Side-chain substitutions in a minibinder against a DUF6950 domain-containing protein

The target is a DUF6950 domain-containing protein, modeled with this sequence: MFEKVKEVVEDYKGKDHVRGLRDCNLMVLKIFDEENYEKMRGRYSTITGGIRASKRAYGVVSMYEYLVKNNDFKEVPKDFIQPFDVIAFPESHNIYLCLGQLWFGVNDFDEFGVISPSDYADGNYMIFRKE

The starting binder has this sequence: TSEKMKERVEVLKKLSRSELEKLYIILSGLYNSLDTGEEVEDGEELLKKYLSPESAKAIAEIMESIAANGNESDIKELVDQIGKLLQ

In silico complex, binder last:
Amino acid sequence: MFEKVKEVVEDYKGKDHVRGLRDCNLMVLKIFDEENYEKMRGRYSTITGGIRASKRAYGVVSMYEYLVKNNDFKEVPKDFIQPFDVIAFPESHNIYLCLGQLWFGVNDFDEFGVISPSDYADGNYMIFRKE
Amino acid sequence: TSEKMKERVEVLKKLSRSELEKLYIILSGLYNSLDTGEEVEDGEELLKKYLSPESAKAIAEIMESIAANGNESDIKELVDQIGKLLQ
Repeated sequence: MFEKVKEVVEDYKGKDHVRGLRDCNLMVLKIFDEENYEKMRGRYSTITGGIRASKRAYGVVSMYEYLVKNNDFKEVPKDFIQPFDVIAFPESHNIYLCLGQLWFGVNDFDEFGVISPSDYADGNYMIFRKE
Repeated sequence: TSEKMKERVEVLKKLSRSELEKLYIILSGLYNSLDTGEEVEDGEELLKKYLSPESAKAIAEIMESIAANGNESDIKELVDQIGKLLQ
């Protein structure tokens, strides 16, 4: 797990968000579900293309549905966040990876990078952990 | 859920009848393709082709919300609501 997270974070850091090649859904899948990552990567470039690809690959149309319905993930209370937890904002499109004191994901400049949780601490988000 | 859908319906009401007719076809095609897996023309390209830039942007934002945190039945409900507006 640690080596896989390190590999993915180092590959993504500093690079642009590109739907279907390097996006938040693909980040989560590359770390936690490489089989579905391979089914998804390169198969879409648009929002509606992503919806169709997701349905074909793992039977649901959103990453939130994937996290809720996947038996390997459980929702965790905010106070119990740990490294490698997935942070999802159900009222926005944002998904982040917890690295401990910092989170990783797409910033306001549409690039992958490390972000401060304090910018989002009061936000309405959920936390998912793979067991 | 129903509150999000109410907001989405208010966006739909701002579209012209011609735009609603095209959108109905586009979203029905997307929804039906989800079960068959059959390749269809990309819905986002169709939105840009047949809707005004403002309308296409508003609909794309709805679709991005569904892609992030929605489900397949949200797409079906949009189709149903457009159908009601066209009656």

Every structure described here, and every gain, loss or lack of change in binding, is a computational estimate rather than a measurement.

Trial 1 takes the starting binder as the template. When Asp42Gln + Ile66Met is modeled, the complex is greatly destabilized. The binder's loop residue Asp42 hydrogen-bonds to target Thr46 and Thr48, while its Ile66, in helix 4, only grazes target Val61 and Ser62. The variant cannot be placed reliably on the target, so its contacts are unknown, and either substitution could be responsible.

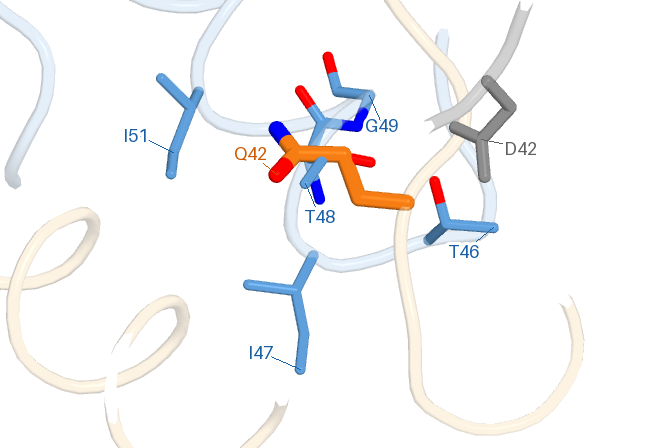
Asp42Gln overlaid on the template's pose near target Thr46 and Thr48, with the old side chain gray, the new one orange and target residues blue. These views use one predicted model apiece and draw its polar contacts as dashes; the text goes by what most predictions agree on, which may be fewer bonds.

In trial 2, Ser33Gly + Asn69Thr appears to leave the modeled binder far worse at binding. Ser33, in binder helix 2, hydrogen-bonds to target Arg52. Asn69, in binder helix 4, rests against target Tyr64 and Pro90 and bonds to the proline's backbone. No dependable complex emerges for the variant. Glycine lacks serine's hydroxyl, and neither glycine nor the beta-branched threonine favors a helix, so both could contribute.

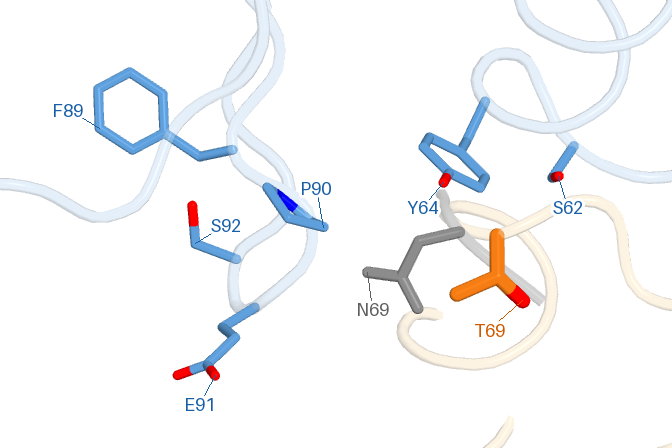
Asn69Thr overlaid on the template's pose near target Tyr64 and Pro90.

The binder in trial 3 carries Glu44Asp + Asn71Ser and is predicted to outperform the template by a wide margin. In binder helix 3, Glu44 already touches target Thr46 and Ile47 and bonds to the latter's backbone. Aspartate keeps these contacts and adds hydrogen bonds to the side chains of target Thr46 and Thr48 and to the Thr48 backbone, while binder Asp42 gives up its bond to that threonine. The shorter side chain probably seats its carboxylate better at the start of a target helix, where backbone amides need partners. Binder loop position 71 touches target Glu65 before and after, so the contacts point to position 44, although the pair is not separated. This variant becomes the template.

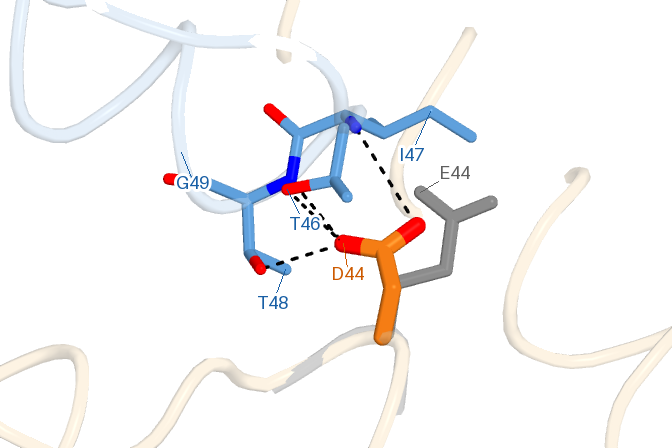
Glu44Asp beside target Thr46, Ile47 and Thr48.

Trial 4 introduces Ser33Asp, and the binder is now predicted to bind far less readily. An acid beside target Arg52 might seem attractive, but serine's side-chain hydrogen bond gives way to a backbone bond, and no salt bridge forms. Binder Glu38 and Val40 also lose contact with the arginine, although Glu39 now lies against it. Another negative charge may unsettle this already acidic part of the binder.

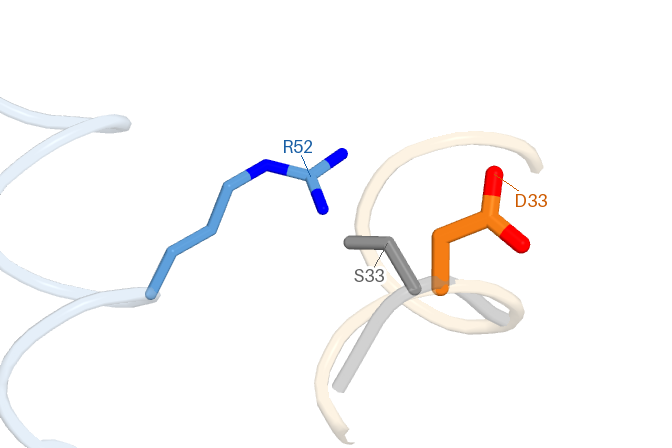
Ser33Asp beside target Arg52.

Were the binder to take on Leu34Tyr, as in trial 5, the expected result would be a large loss of binding. From binder helix 2, leucine nestles among target Ile51, Arg52 and Lys55; tyrosine reaches only the lysine. Neighboring binder residues gain contacts, but the backbone bond between binder Ala68 and target Tyr64 disappears. The ring seems to fit this site poorly and to shift the wider interface.

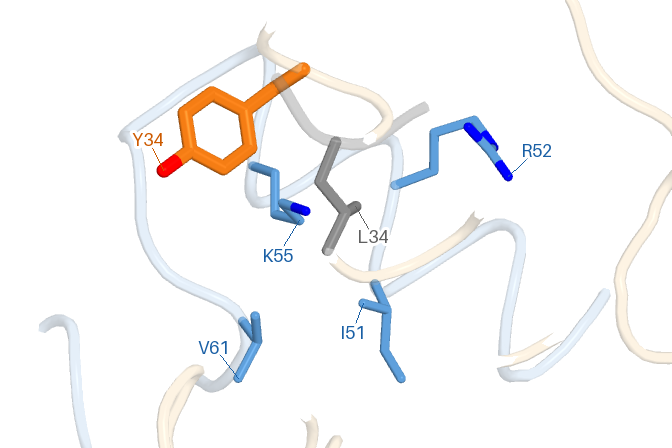
Leu34Tyr among target Ile51, Arg52, Lys55 and Val61.

If Asn69His is made, as in trial 6, the binder is predicted to bind about equally well. Histidine preserves the packing against target Tyr64 and Pro90 and the bond to the Pro90 backbone. It touches target Ser92 in place of the backbone bond that asparagine makes there in the template. The exchange appears even, and the template keeps Asn69.

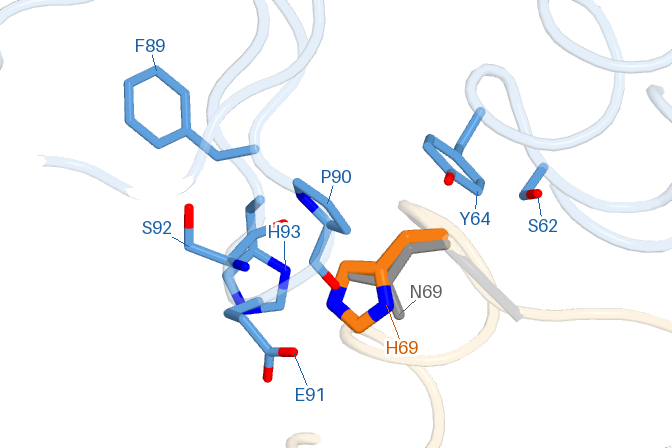
Asn69His near target Tyr64, Pro90 and Ser92.

When Glu38Ile + Met63Leu is modeled in trial 7, the stability of the complex is essentially unaffected. Binder loop position 38 bonds to target Arg52 through its backbone, which isoleucine can do as well as glutamate. In binder helix 4, methionine brushes target Ile47 and Ile51, and leucine adds only a light touch on target Thr48. Neither substitution is carried forward.

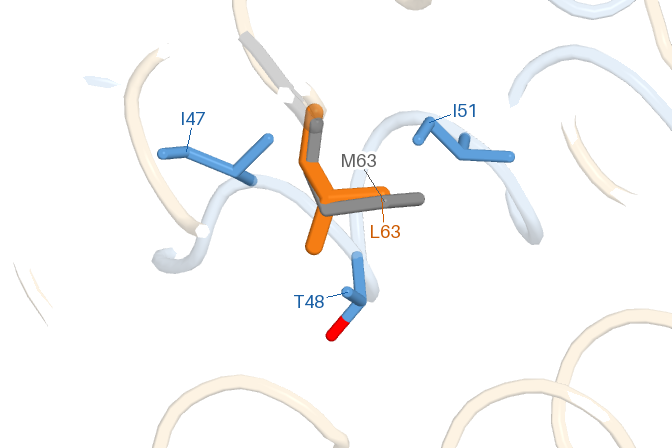
Met63Leu near target Ile47, Thr48 and Ile51.

In trial 8, Met63Tyr appears to leave the modeled binder worse at binding. The larger ring makes firmer contact with target Ile47 and Thr48, and binder loop residues gain hydrogen bonds. However, binder Ser33 and Glu38 lose their bonds to target Arg52, and binder Asp44 loses its bond to target Thr46. Filling this space probably displaces more useful interactions than it creates.

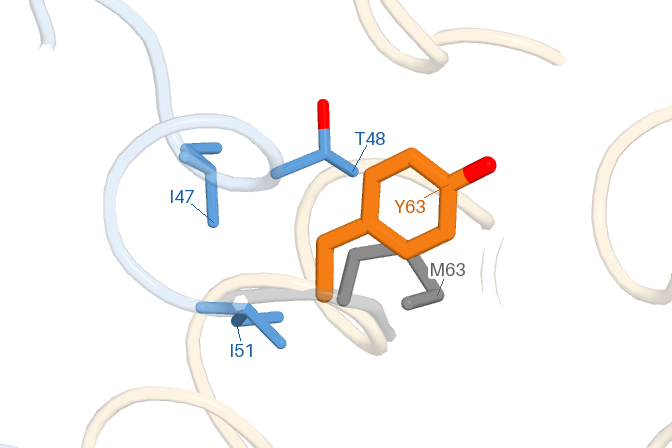
Met63Tyr near target Ile47, Thr48 and Ile51.

Carrying Val40Asn + Asp44Ser, the binder in trial 9 roughly matches the template in predicted binding. Binder loop position 40 trades packing against target Arg52 for a backbone hydrogen bond. Serine makes a sparser network than aspartate but still bonds to both the side chain and backbone of target Thr48, and binder Asp42 regains its bond there. A small polar residue thus seems workable at position 44, at least in this pairing. The template is unchanged.

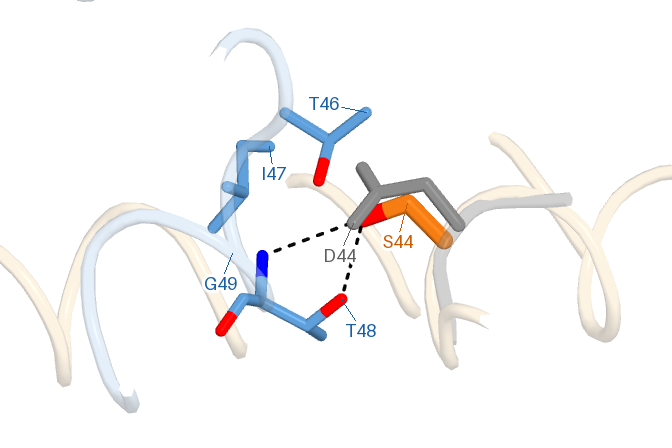
Asp44Ser beside target Thr46, Ile47 and Thr48.

With Asp42Tyr + Ala68Tyr in trial 10, the binder is expected to bind far less readily. Its Tyr42 bonds to target Thr46 and Thr48 only through its own backbone, and its Asp44 loses hold of target Thr46 and the Ile47 backbone. In binder helix 4, Tyr68 retains alanine's contacts with target Tyr64 and His93 and also reaches target Ile95. The eroded threonine network is a plausible cause, but neither tyrosine is tested alone.

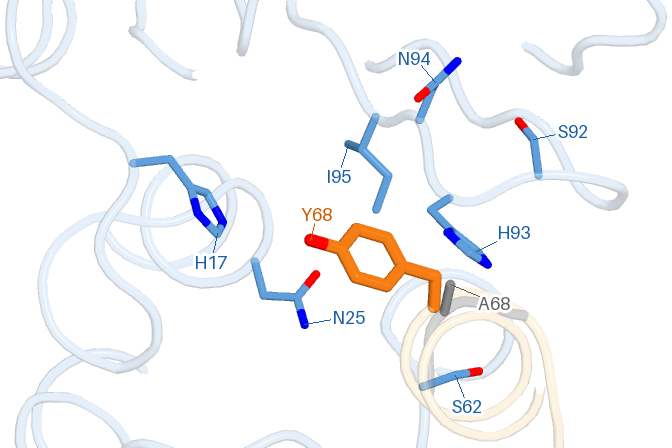
Ala68Tyr near target His93 and Ile95.

Were the binder to adopt Glu64Pro, as in trial 11, the predicted result would be a severe loss of binding. Glu64, in binder helix 4, forms a salt bridge with target Arg19 and leans on target Ile47 and His93. Proline removes the charge and lacks the amide hydrogen that a helix needs. Either effect could explain why the variant finds no well-defined position on the target.

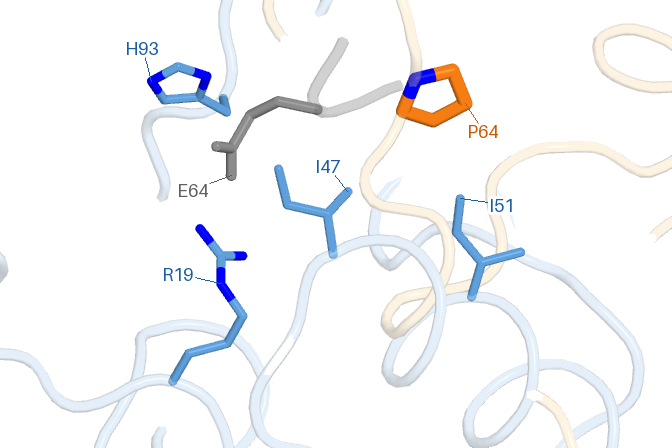
Glu64Pro overlaid on the template's pose near target Arg19, Ile47 and His93.

If Asp35Glu is made, as in trial 12, the binder is predicted to bind better. Either acid at this position in binder helix 2 only skims target Lys55, so direct contacts do not explain the gain. Nearby, binder Leu34 now reaches target Val61, while binder Glu38 loses its backbone bond to target Arg52. Glutamate favors helices more than aspartate does and may help position the leucine. The template now includes Glu35.

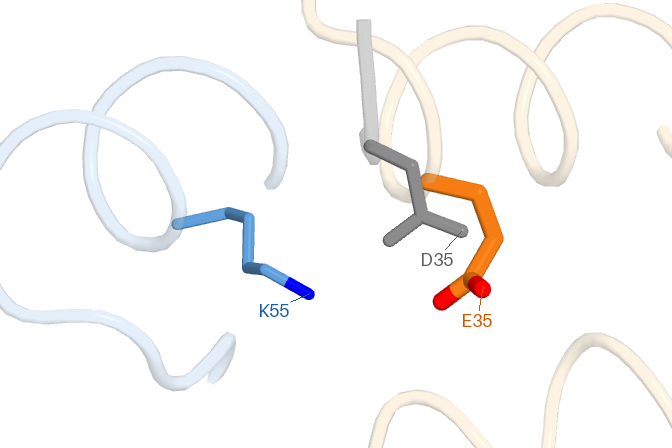
Asp35Glu beside target Lys55.

When Asp44Glu + Glu64Leu is modeled in trial 13, the complex is destabilized. Restoring the longer acid at binder position 44 removes its side-chain bonds to target Thr46 and Thr48. Leucine at binder position 64 still touches target Ile47 and His93 but cannot form the salt bridge to target Arg19. Both substitutions sacrifice polar contacts, and their shares of the loss are unknown.

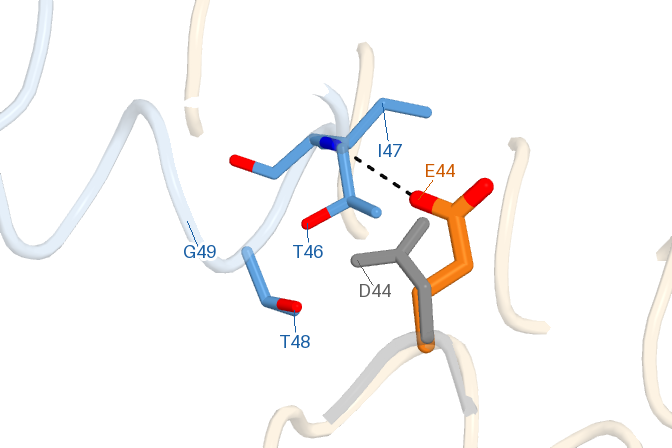
Asp44Glu beside target Thr46, Ile47 and Thr48.

In trial 14, Val40Gln + Asp44His appears to leave the modeled binder much worse at binding. Glutamine makes only glancing contact with target Arg52, where valine sat closely. Histidine touches target Thr46 and keeps the bond from its own backbone to target Thr48, but reproduces none of aspartate's side-chain bonds. Binder Leu34 also slips off target Val61, so the loss may have several sources.

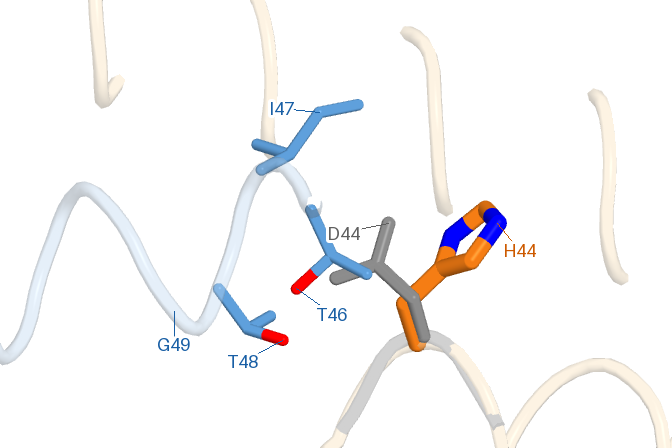
Asp44His beside target Thr46, Ile47 and Thr48.

The binder in trial 15, carrying Leu34Phe + Asp44Phe, falls far short of the template in predicted binding. Its Phe34 keeps contact with target Ile51, Lys55 and Val61 but, like tyrosine earlier, loses Arg52. Its Phe44 has no polar side-chain group and scarcely meets target Ile47 and Thr48. Losing the aspartate network is probably costly, although the ring at position 34 may add to the damage.

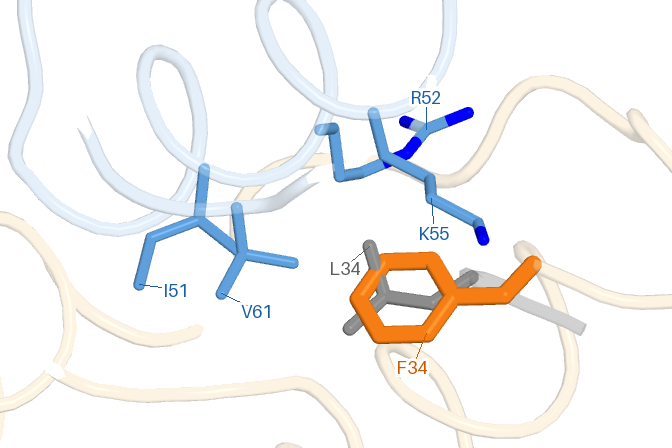
Leu34Phe among target Ile51, Arg52, Lys55 and Val61.

Trial 16 introduces Lys4Leu + Gly37Asn, and the binder is now expected to bind less readily. Lys4, in binder helix 1, bonds to the backbone of target Pro90, whereas leucine makes no lasting contact. In the binder's loop, Asn37 gains a hydrogen bond and packing with target Arg56, which glycine lacked. That gain seems outweighed by the losses, which include the salt bridge from binder Glu39 to target Arg52 and the contact of binder Leu34 with target Val61.

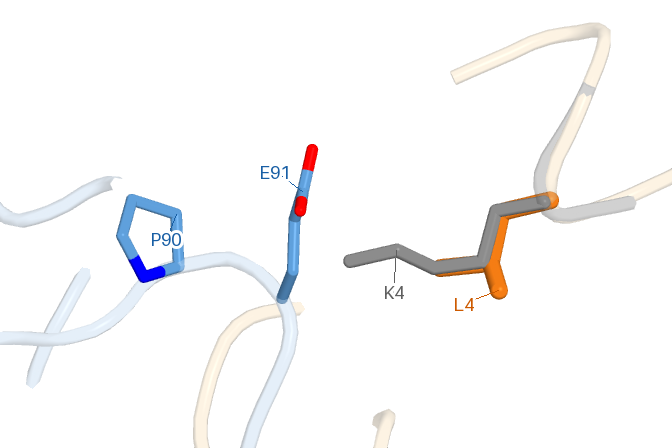
Lys4Leu near target Pro90 and Glu91.

Were the binder to take on Leu30Ala, as in trial 17, the computed result would be weaker binding. Leu30, in binder helix 2, lies against target Thr48 and Arg52. Alanine holds neither, and binder Leu34, a helical turn away, loses target Val61. Leucine's bulk apparently both covers the target surface and supports the neighboring packing.

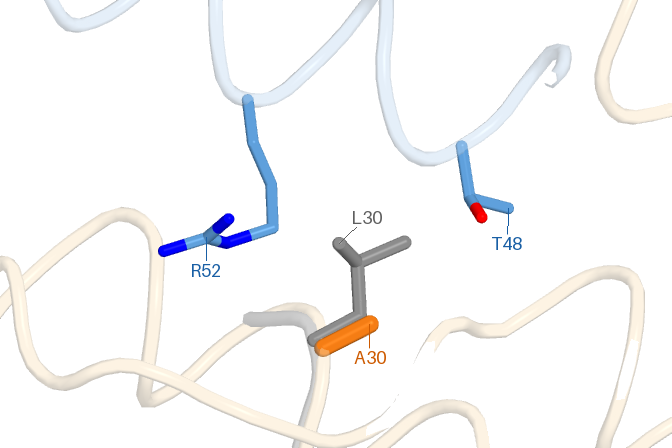
Leu30Ala near target Thr48 and Arg52.

If Asn69Met + Ile75Val is made, as in trial 18, the binder is predicted to bind better. Methionine gives up asparagine's bonds to the backbone of target Pro90 and Ser92 but stays against target Tyr64 and Pro90. In binder helix 5, valine loses isoleucine's faint contact with target Ile51. Binder Lys4 and Glu64 also let go of target Pro90 and His93, respectively. No new contact explains the gain. A flexible nonpolar side chain may suit the tyrosine and proline rings, but Val75 could also contribute. Both substitutions are kept.

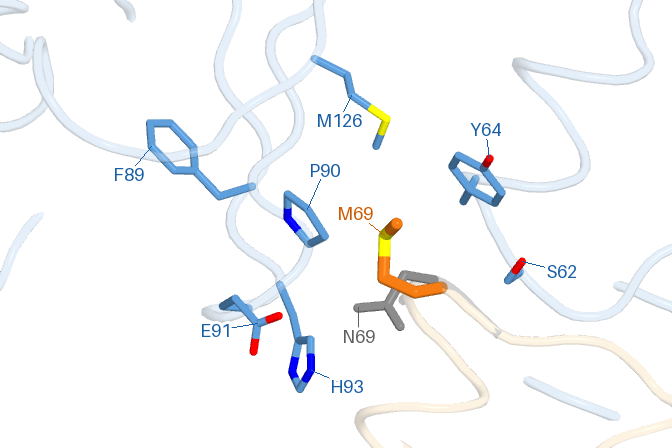
Asn69Met near target Tyr64, Pro90 and Met126.

The best design of the series carries Asp35Glu + Glu44Asp + Asn69Met + Asn71Ser + Ile75Val. Its interface is modeled with confidence, and its predicted binding is far better than that of the starting binder.

Its sequence is: TSEKMKERVEVLKKLSRSELEKLYIILSGLYNSLETGEEVEDGDELLKKYLSPESAKAIAEIMESIAAMGSESDVKELVDQIGKLLQ

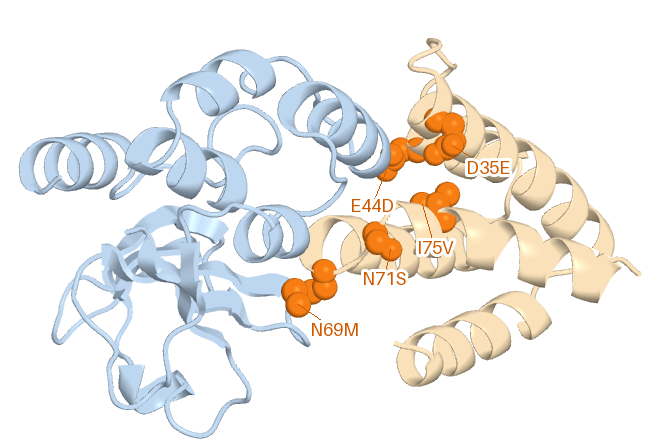
The whole final complex, with the target pale blue, the binder pale orange and the side chains that differ from the start as orange spheres.

The predictions favor a binder that meets target Thr46, Ile47 and Thr48 with a short hydrogen-bonding side chain at position 44, supported by its own Asp42. Aspartate serves in the best design and serine seems tolerated, while variants with glutamate, histidine or phenylalanine fare worse, always alongside another substitution. Around target Ile51, Arg52, Lys55 and Val61, the favored binder has leucines at 30 and 34, serine at 33 and glutamate at 35. Binder Glu39, Glu64 and Glu72 supply salt bridges to target Arg52, Arg19 and Lys55, respectively. Against target Tyr64 and Pro90, binder position 69 accepts asparagine or histidine, and does best as methionine paired with Val75.

On the binder, the predictions argue against tyrosine at 34 or 63, aspartate at 33, proline at 64 and trimming Leu30 to alanine. Across the series, a larger side chain that reaches a new target residue tends not to pay when it disturbs the contacts around target Arg52 or the threonines.